Researcher: What stands out on this target, an N-acetyltransferase from Micrococcales, is a tryptophan on a helix, a broad aromatic surface amid small alanines. The binder is a nanobody that lays its third loop, CDR3, against it. Both chains are numbered sequentially from their first residue.
Target sequence: MTTADASVRSATADDATTVGQVQALVWQQAYDGVVPPQVHAAFDPRAFAAAWADSLRTPPEGVHRLLVACAGEQVVGFVAIGPSQDPDAGQTTGEVTALGVHPGHRRQGHGSRLVNAAVDILREAGAEHVATWSLVEHEALRGFLTGAGLVPDGAYRDRVISPDGDTAREVRLVAALTDETP
Starting binder: QVQLQESGGGLVQAGGSLRLSCAASGHTSSILVIGWFRQAPGKEREFVGAITWFTGRTSYADSVKDRFTISRDNAKNTVYLEMNNLKPEDTAVYYCAAFQLPVPLRPGNQPDLYWGQGTQVTVSS

Modelled complex:
Amino acid sequence: MTTADASVRSATADDATTVGQVQALVWQQAYDGVVPPQVHAAFDPRAFAAAWADSLRTPPEGVHRLLVACAGEQVVGFVAIGPSQDPDAGQTTGEVTALGVHPGHRRQGHGSRLVNAAVDILREAGAEHVATWSLVEHEALRGFLTGAGLVPDGAYRDRVISPDGDTAREVRLVAALTDETP
Amino acid sequence: QVQLQESGGGLVQAGGSLRLSCAASGHTSSILVIGWFRQAPGKEREFVGAITWFTGRTSYADSVKDRFTISRDNAKNTVYLEMNNLKPEDTAVYYCAAFQLPVPLRPGNQPDLYWGQGTQVTVSS
Repeated sequence: MTTADASVRSATADDATTVGQVQALVWQQAYDGVVPPQVHAAFDPRAFAAAWADSLRTPPEGVHRLLVACAGEQVVGFVAIGPSQDPDAGQTTGEVTALGVHPGHRRQGHGSRLVNAAVDILREAGAEHVATWSLVEHEALRGFLTGAGLVPDGAYRDRVISPDGDTAREVRLVAALTDETP
Repeated sequence: QVQLQESGGGLVQAGGSLRLSCAASGHTSSILVIGWFRQAPGKEREFVGAITWFTGRTSYADSVKDRFTISRDNAKNTVYLEMNNLKPEDTAVYYCAAFQLPVPLRPGNQPDLYWGQGTQVTVSS
């Protein structure tokens, strides 16, 4: 059996269109029934692509990175990382700020490769912890993250999800990144 | 960050028309939706209508449907609220708001929801 080439690499500006397409599909599913219809209607590939292109041309200082997962030449997933912005985070906490895999390419290891690459970059940058926020409703995502070693730390927040000020609850999952030997 | 400035409010007789403007500046590529809201004295702020930033899809509250129209001028990064057949109950301060979901690789603590300062509309009977 010939396995498809699967890889993870840093994104370039040329990837913005495809990342925007993947993000739109992922978020249309993830926020269905969570955000009002006028917000859901705004989850457009061009909107996300424009935001990514802007960010990739003028990235913030620090460990900010966008990585893509590829099946052969096709971009099928992405992960974004940066320093944690949480008030209770230490200076050495990194964050996975977005993670998505094309719905038609799930359960093929892309998510694990993305998280592993994100963790490697954060660890090399000196991060001692990684955090990510997940909607309470996203049980499958939390199961995946828990299998990857991130566990809830008891923190929650109510994220604004509409221009009306509606909120949805998220929980934080955390893992230590320091090597340890028993 | 996004900055919003409303304009175009004023005094108008019932049955009349006004057009409000919401000019957006700053990092406008992160905007997903512009919404219009209004608040009459002693009442809670209420939704009036919204437009998606890139695709121009609109939605409206039932109370203003068929009287109000939202449009966008892409060249000016400006959203308009055209209000027709105005009634005294339309009297309020009108606000625009920009909604952004987090875009990875954004700097710092930036709000997901950003408000303009408001413009007064008064409809005399």
That tryptophan is the target's Trp52. What else does the starting design touch?

Modeller: Its Pro104 and Leu105 cover Trp52, and Leu105 also reaches the target's Ser55, His64 and Arg65. CDR1 places Leu32 on the target's Phe43, CDR2 places Phe54 on Ala47 and Ala50, and Phe99 in CDR3 lies along Val160 to Pro163. All of this is computed, not measured: structures come from a prediction model, and each effect from comparing its interface scores between designs. The starting design is the first baseline.

Researcher: Start in CDR1. Compare the leucine 32 to phenylalanine mutant with the baseline: which is predicted to bind the target more tightly?

Modeller: The baseline, by a large predicted margin, so it stays. Leu32 rests on the target's Phe43, but with phenylalanine the model settles on no trustworthy placement. There are no new contacts to read, so the cause stays open.

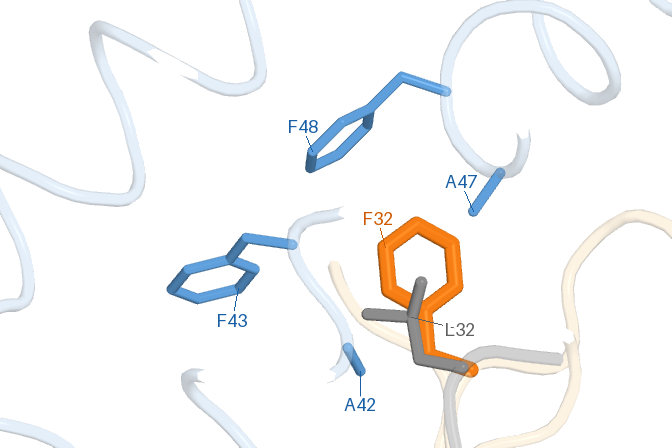
Close-up of leucine 32 to phenylalanine, with the old side chain gray, the new one orange and the target's Ala42, Phe43, Ala47 and Phe48 blue. Only one of the repeated predictions is pictured each time, with dashes for its possible hydrogen bonds; the discussion ignores those that don't recur across predictions.

Researcher: Is the binder improved by combining leucine 32 to phenylalanine with serine 59 to asparagine in CDR2 and proline 104 to phenylalanine in CDR3?

Modeller: It appears not; predicted binding is far worse, and the baseline is kept. Ser59 only grazes the target's Gln38, while Pro104 sits against Trp52, Ala80 and Ala98. The mutant's pose is unreliable, so the loss can't be divided among the three. One possibility is that a large ring at 104 is too bulky for a place that proline fills.

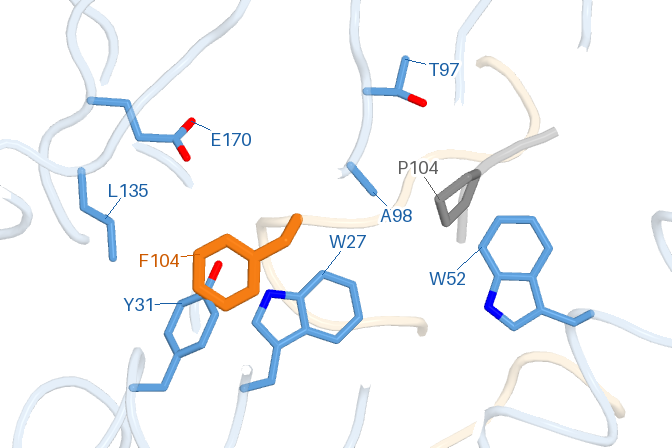
Close-up of proline 104 to phenylalanine, the variant laid onto the earlier design's pose, with the target's Trp52, Thr97 and Ala98 among the residues drawn.

Researcher: Will serine 29 to tryptophan, proline 104 to methionine and leucine 105 to glutamine, made together, let the binder engage the target more strongly?

Modeller: No, far less strongly by prediction, and the baseline stands. Ser29 skims the helix around the target's Ala50 and Asp54, and Leu105 is buried on Trp52. No dependable pose emerges. Glutamine is polar where leucine was greasy, a likely handicap against Trp52, though the other two replacements may share the blame.

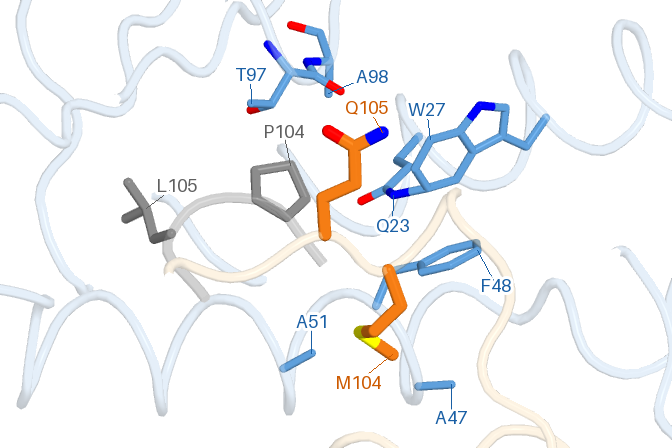
Close-up of leucine 105 to glutamine and proline 104 to methionine, the variant laid onto the earlier design's pose, with the target's Trp27, Ala51 and Ala98 among the residues drawn.

Researcher: I want to know whether threonine 55 to tryptophan in CDR2, with proline 104 to phenylalanine and leucine 105 to glutamate in CDR3, improves the affinity.

Modeller: No, predicted affinity drops heavily, and the baseline is unchanged. Thr55 lies on the target's Asp44, and Leu105 on Trp52, Ser55, His64 and Arg65. The model can't place the new side chains with any certainty. Glutamate could in principle attract Arg65, but its charge probably suits the tryptophan poorly. The three effects remain tangled.

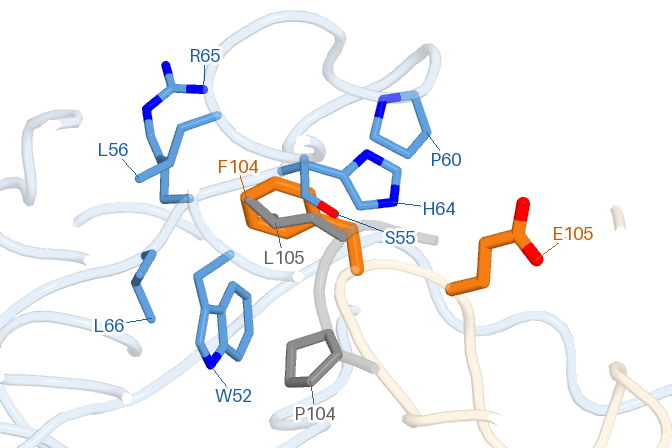
Close-up of proline 104 to phenylalanine and leucine 105 to glutamate, with the target's Trp52, Ser55, His64 and Arg65 among the residues drawn.

Researcher: What is the expected binding outcome of glycine 108 to serine, further along CDR3?

Modeller: Probably unchanged binding, so the baseline is retained. Gly108 just brushes the target's Gln85; serine does the same and also brushes Glu95. Such light contact at a small side chain plausibly counts for little.

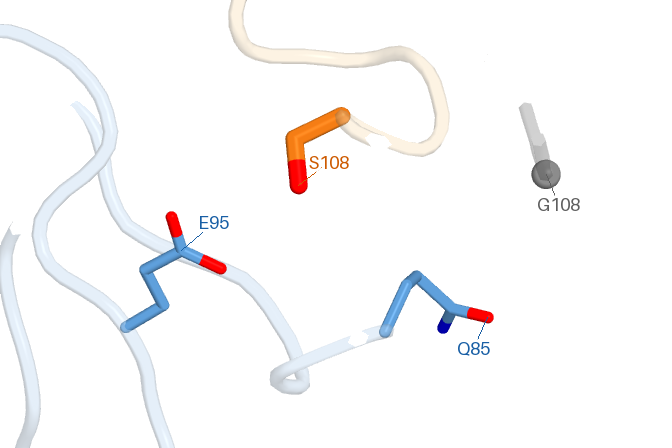
Close-up of glycine 108 to serine, the old binder laid onto the new pose, with the target's Gln85 and Glu95 drawn.

Researcher: Compare the mutant carrying serine 29 to phenylalanine, threonine 55 to tryptophan and arginine 106 to leucine with the baseline: which is predicted to bind more tightly?

Modeller: The baseline, and the predicted gap is large, so nothing carries forward. Ser29 and Arg106 make only glancing contact, Arg106 with the target's Pro60 and His64; Thr55 is the one seated firmly, on Asp44. The mutant has no reliable pose. Swapping a small polar threonine for a bulky tryptophan beside a charged aspartate may hurt, but no single replacement can be singled out.

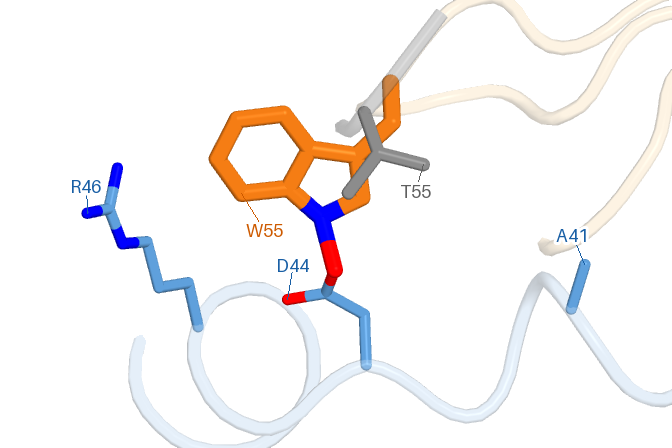
Close-up of threonine 55 to tryptophan, with the target's Ala41, Asp44 and Arg46 drawn.

Researcher: Is the binder improved by arginine 57 to lysine in CDR2?

Modeller: It appears not; predicted binding stays about the same, and so does the baseline. Arg57 lies on the target's Ala41, and Lys57 only skims it. Elsewhere, the binder's Asp112 now also rests on the target's Arg159. Both side chains are long and positive, which may be why little changes.

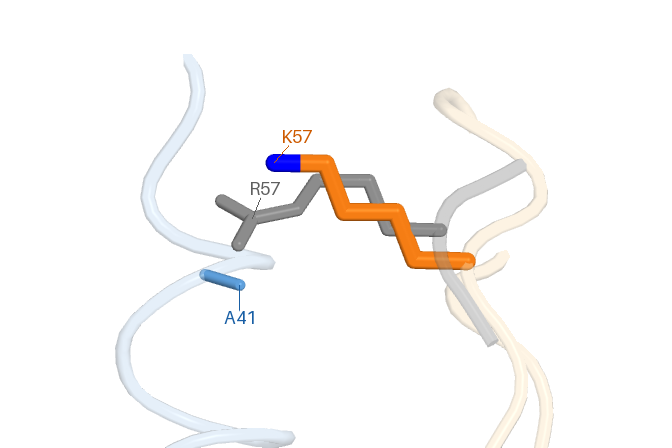
Close-up of arginine 57 to lysine, with the target's Ala41 drawn.

Researcher: Will threonine 52 to asparagine, also in CDR2, let the binder engage the target more strongly?

Modeller: No, less strongly by prediction, and the baseline holds. Thr52 covers the target's Ala41 and Ala42; Asn52 keeps only Ala42, and neighboring Arg57 loses Ala41 too. Asparagine lacks threonine's methyl group, so it is probably a poorer match for alanines. This replacement was made alone, so the predicted loss belongs to it.

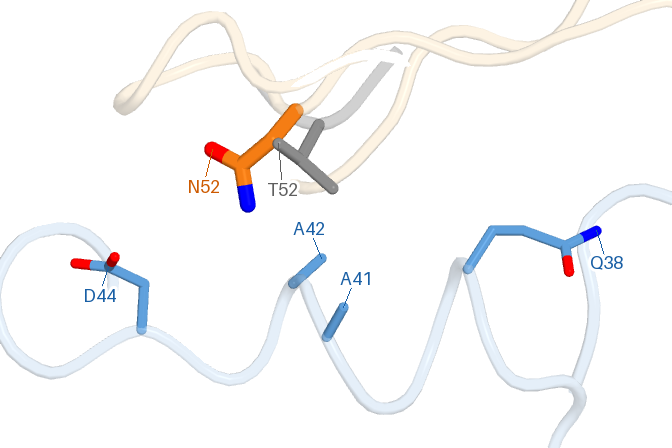
Close-up of threonine 52 to asparagine, with the target's Gln38, Ala41, Ala42 and Asp44 drawn.

Researcher: Does leucine 32 to serine, with leucine 105 to phenylalanine and asparagine 109 to arginine, improve the affinity?

Modeller: No, predicted affinity drops, and the baseline remains. Phe105 keeps leucine's contacts and adds the target's Pro60, while Arg109 hydrogen-bonds to the backbone of Gln85 and reaches Pro87. Against that, Ser32 loses Phe43 and merely grazes Ala42, and the salt bridge from the binder's Asp112 to the target's Arg159 disappears. Those losses may outweigh the gains, though the shares can't be separated.

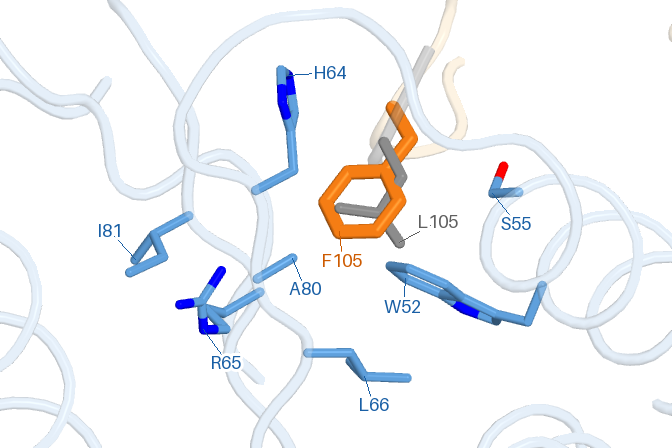
Close-up of leucine 105 to phenylalanine, with the target's Trp52, Ser55, His64 and Arg65 among the residues drawn.

Researcher: What is the expected outcome of phenylalanine 54 to isoleucine in CDR2, with leucine 105 to isoleucine and leucine 113 to glutamine in CDR3?

Modeller: Probably much diminished binding, so the baseline is kept. Phe54 sits on the target's Ala47 and Ala50, Leu105 on Trp52, and Leu113 on Pro163. The model finds no pose it can trust. Losing the ring at 54 and the greasy side chain at 113 could each contribute.

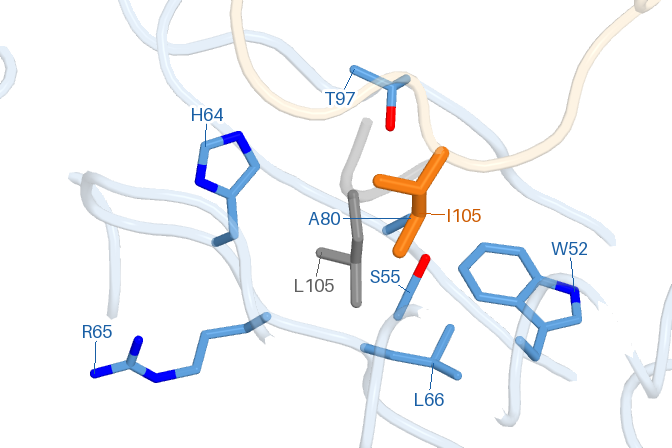
Close-up of leucine 105 to isoleucine, with the target's Trp52, Ser55, His64 and Arg65 among the residues drawn.

Researcher: Compare the mutant with leucine 32 to phenylalanine, phenylalanine 99 to methionine and leucine 105 to glutamine with the baseline: which is predicted to bind more tightly?

Modeller: The baseline, again by a wide predicted margin, and it stays. Phe99 spans the target's Val39 and Val160 to Pro163, a broad contact for one ring. Methionine is greasy but not aromatic, and perhaps covers less. With the pose uncertain and three replacements together, that is only a suspicion.

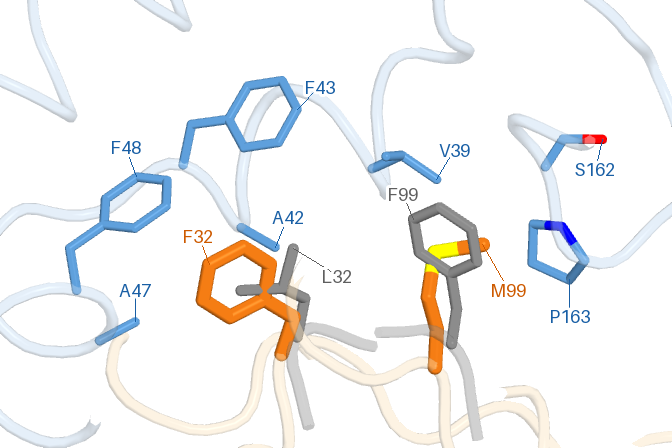
Close-up of phenylalanine 99 to methionine and leucine 32 to phenylalanine, with the target's Val39, Phe43, Ser162 and Pro163 among the residues drawn.

Researcher: Is the binder improved by serine 30 to arginine in CDR1, with leucine 101 to phenylalanine and proline 104 to glycine in CDR3?

Modeller: It appears so; predicted binding improves, and this mutant becomes the baseline. Leu101 touched only the target's Phe43, whereas Phe101 also meets Trp27, Tyr31 and Ile161, so a larger aromatic surface probably helps. Arg30 just grazes Ser55, and Gly104 lightly touches Ala51, Trp52 and Ser55. Nearby, the binder's Ser29 gains a hydrogen bond to Asp54, and Val33 reaches Pro163. The three replacements share the credit.

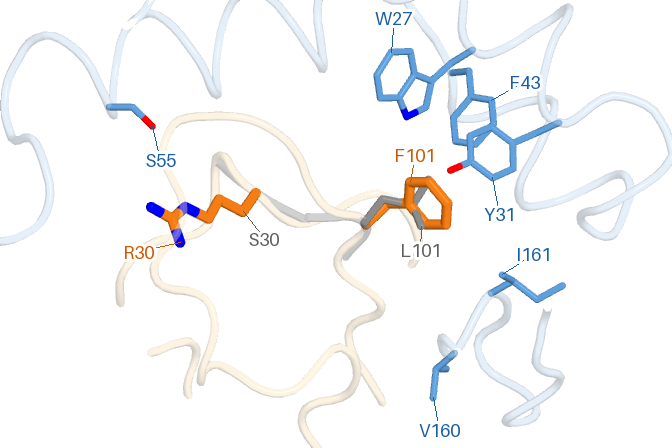
Close-up of leucine 101 to phenylalanine and serine 30 to arginine, with the target's Trp27, Tyr31, Phe43 and Ser55 among the residues drawn.

Researcher: On that new baseline, will phenylalanine 54 to tyrosine let the binder engage the target more strongly?

Modeller: No, about as strongly by prediction, so the baseline is unchanged. Tyr54 keeps the target's Ala47 and Ala50 and adds Arg46. The ring is preserved, which may explain why so little shifts.

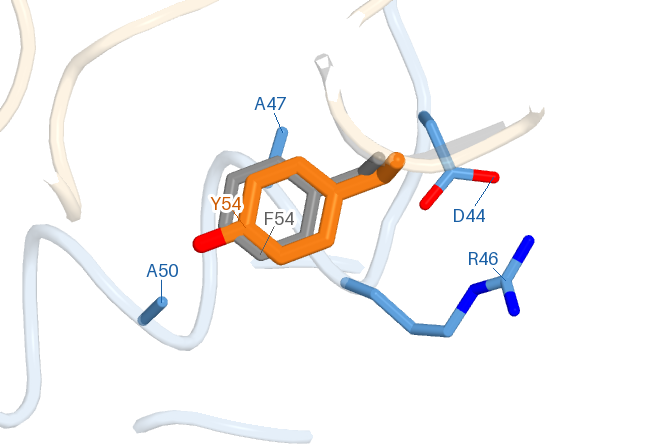
Close-up of phenylalanine 54 to tyrosine, with the target's Asp44, Arg46, Ala47 and Ala50 drawn.

Researcher: Does phenylalanine 54 to tyrosine improve the affinity when joined by two CDR1 replacements, leucine 32 to phenylalanine and valine 33 to isoleucine?

Modeller: Yes, predicted affinity improves greatly, and all three carry forward in the new baseline. Phe32 now has a clear position on the target's Ala42, Phe43, Ala47 and Phe48. Ile33 adds Val39 and Ala42 to Pro163, and Tyr54 touches Asp44, Arg46 and Ala47. Ser29 gives up Asp54, and Thr55 gives up Asp44. The wider greasy contact in CDR1 likely helps. Phenylalanine 32 fares very differently here than on the starting design, so its value seems to depend on its surroundings.

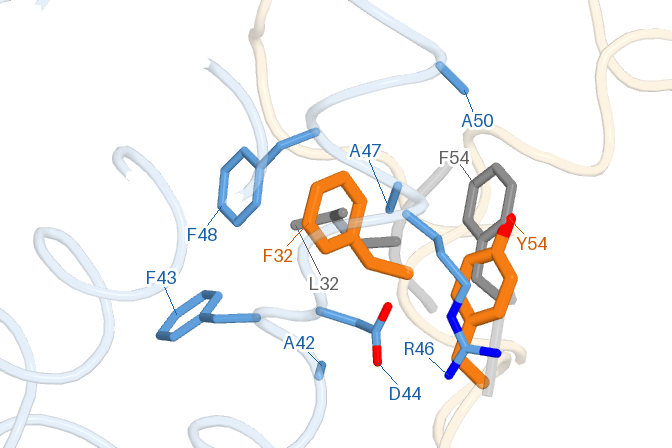
Close-up of leucine 32 to phenylalanine and phenylalanine 54 to tyrosine, with the target's Ala42, Phe43, Arg46 and Phe48 among the residues drawn.

Researcher: What is the expected outcome of arginine 57 to serine, glutamine 100 to leucine and glycine 108 to serine together?

Modeller: Probably much diminished binding, so the baseline stays. Ser57 abandons the target's Gln38 and Ala41, which arginine's longer side chain had covered. Residue 100 has no steady contact before or after. Ser108 does gain hydrogen bonds, to the backbone of Gln85 and to Glu95, but Arg30 lets go of Ala50 and Ala51. The short serine at 57 is a plausible culprit, not an isolated one.

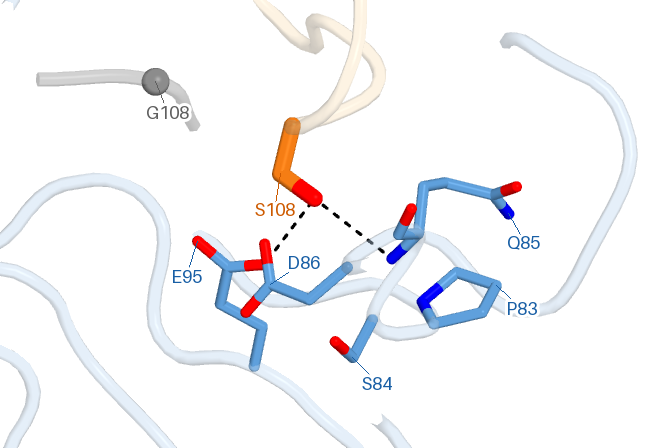
Close-up of glycine 108 to serine, the old binder laid onto the new pose, with the target's Gln85 and Glu95 among the residues drawn.

Researcher: Compare the mutant with arginine 30 to phenylalanine, serine 59 to isoleucine and phenylalanine 99 to methionine with the baseline: which is predicted to bind more tightly?

Modeller: The baseline, by a large predicted margin, and it is kept. Arg30 had come to form a salt bridge with the target's Asp54 and to cover Ala50 and Ala51; uncharged Phe30 only grazes Ser55. Ile59 still meets Gln38, and Met99 still meets Ile161 to Pro163. The whole pose shifts, and Tyr54 loses Asp44 and Arg46. Losing the charge at 30 probably matters, but the replacements came together.

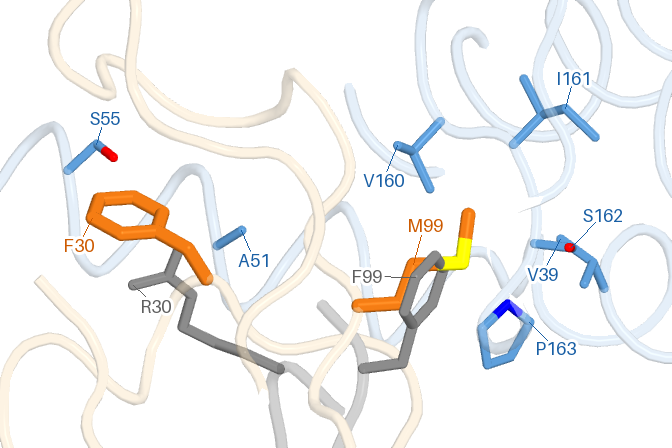
Close-up of phenylalanine 99 to methionine and arginine 30 to phenylalanine, with the target's Ala51, Ser55, Ile161 and Pro163 among the residues drawn.

Researcher: Is the binder improved by arginine 30 to lysine alone?

Modeller: It appears so; predicted binding improves, and lysine 30 joins the baseline. It keeps the positive charge, the salt bridge to the target's Asp54 and the contacts with Ala50 and Ala51. Phe32 loses Phe43 and Ile33 loses Val39, so the contacts don't show why lysine outdoes arginine.

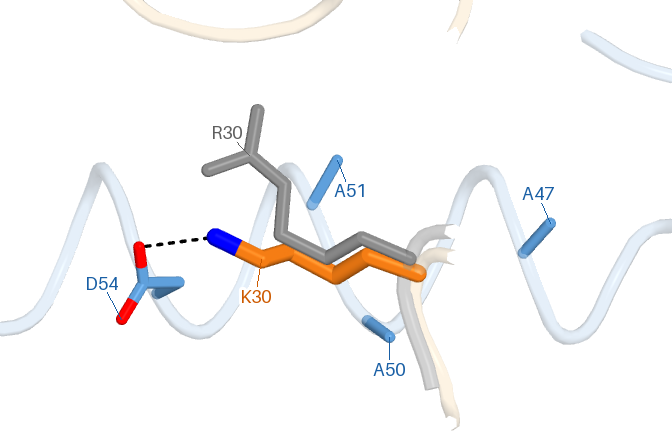
Close-up of arginine 30 to lysine, with the target's Ala47, Ala50, Ala51 and Asp54 drawn.

Researcher: Which design is best overall, then?

Modeller: This last one, predicted to bind far better than the starting design. It carries Lys30, Phe32, Ile33, Tyr54, Phe101 and Gly104.
Final binder: QVQLQESGGGLVQAGGSLRLSCAASGHTSKIFIIGWFRQAPGKEREFVGAITWYTGRTSYADSVKDRFTISRDNAKNTVYLEMNNLKPEDTAVYYCAAFQFPVGLRPGNQPDLYWGQGTQVTVSS

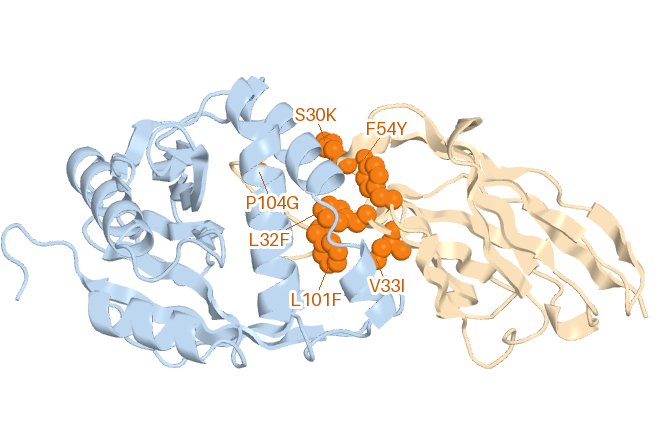
The whole final complex, target pale blue and binder pale orange, with the side chains that differ from the start as orange spheres.

Researcher: What does this target want from a binder?

Modeller: The predictions favor greasy side chains over its helical face, with charge placed only where a partner waits. At 105, leucine sits on Trp52; glutamine, glutamate, isoleucine and phenylalanine all appear in losing sets, though never alone. Position 101 favors phenylalanine beside Trp27 and Phe43, and 99 seems to prefer phenylalanine to methionine, both judged from combinations. Position 30 wants a positive charge facing Asp54, and lysine over arginine is a clean comparison.

Researcher: And the rest of CDR1 and CDR2?

Modeller: Phenylalanine 32 looks useful only in the right company, here with isoleucine 33 and tyrosine 54. Position 54 seems to want an aromatic ring; tyrosine alone is neutral. Threonine 52 should stay, since asparagine alone weakens predicted binding over Ala41 and Ala42. Position 57 tolerates lysine, while serine falls in a losing set. It also looks wise to avoid tryptophan at 55 and large side chains at 104, where glycine belongs to an improved trio. Those last cautions rest on grouped replacements, and whether any of these designs truly binds is unknown.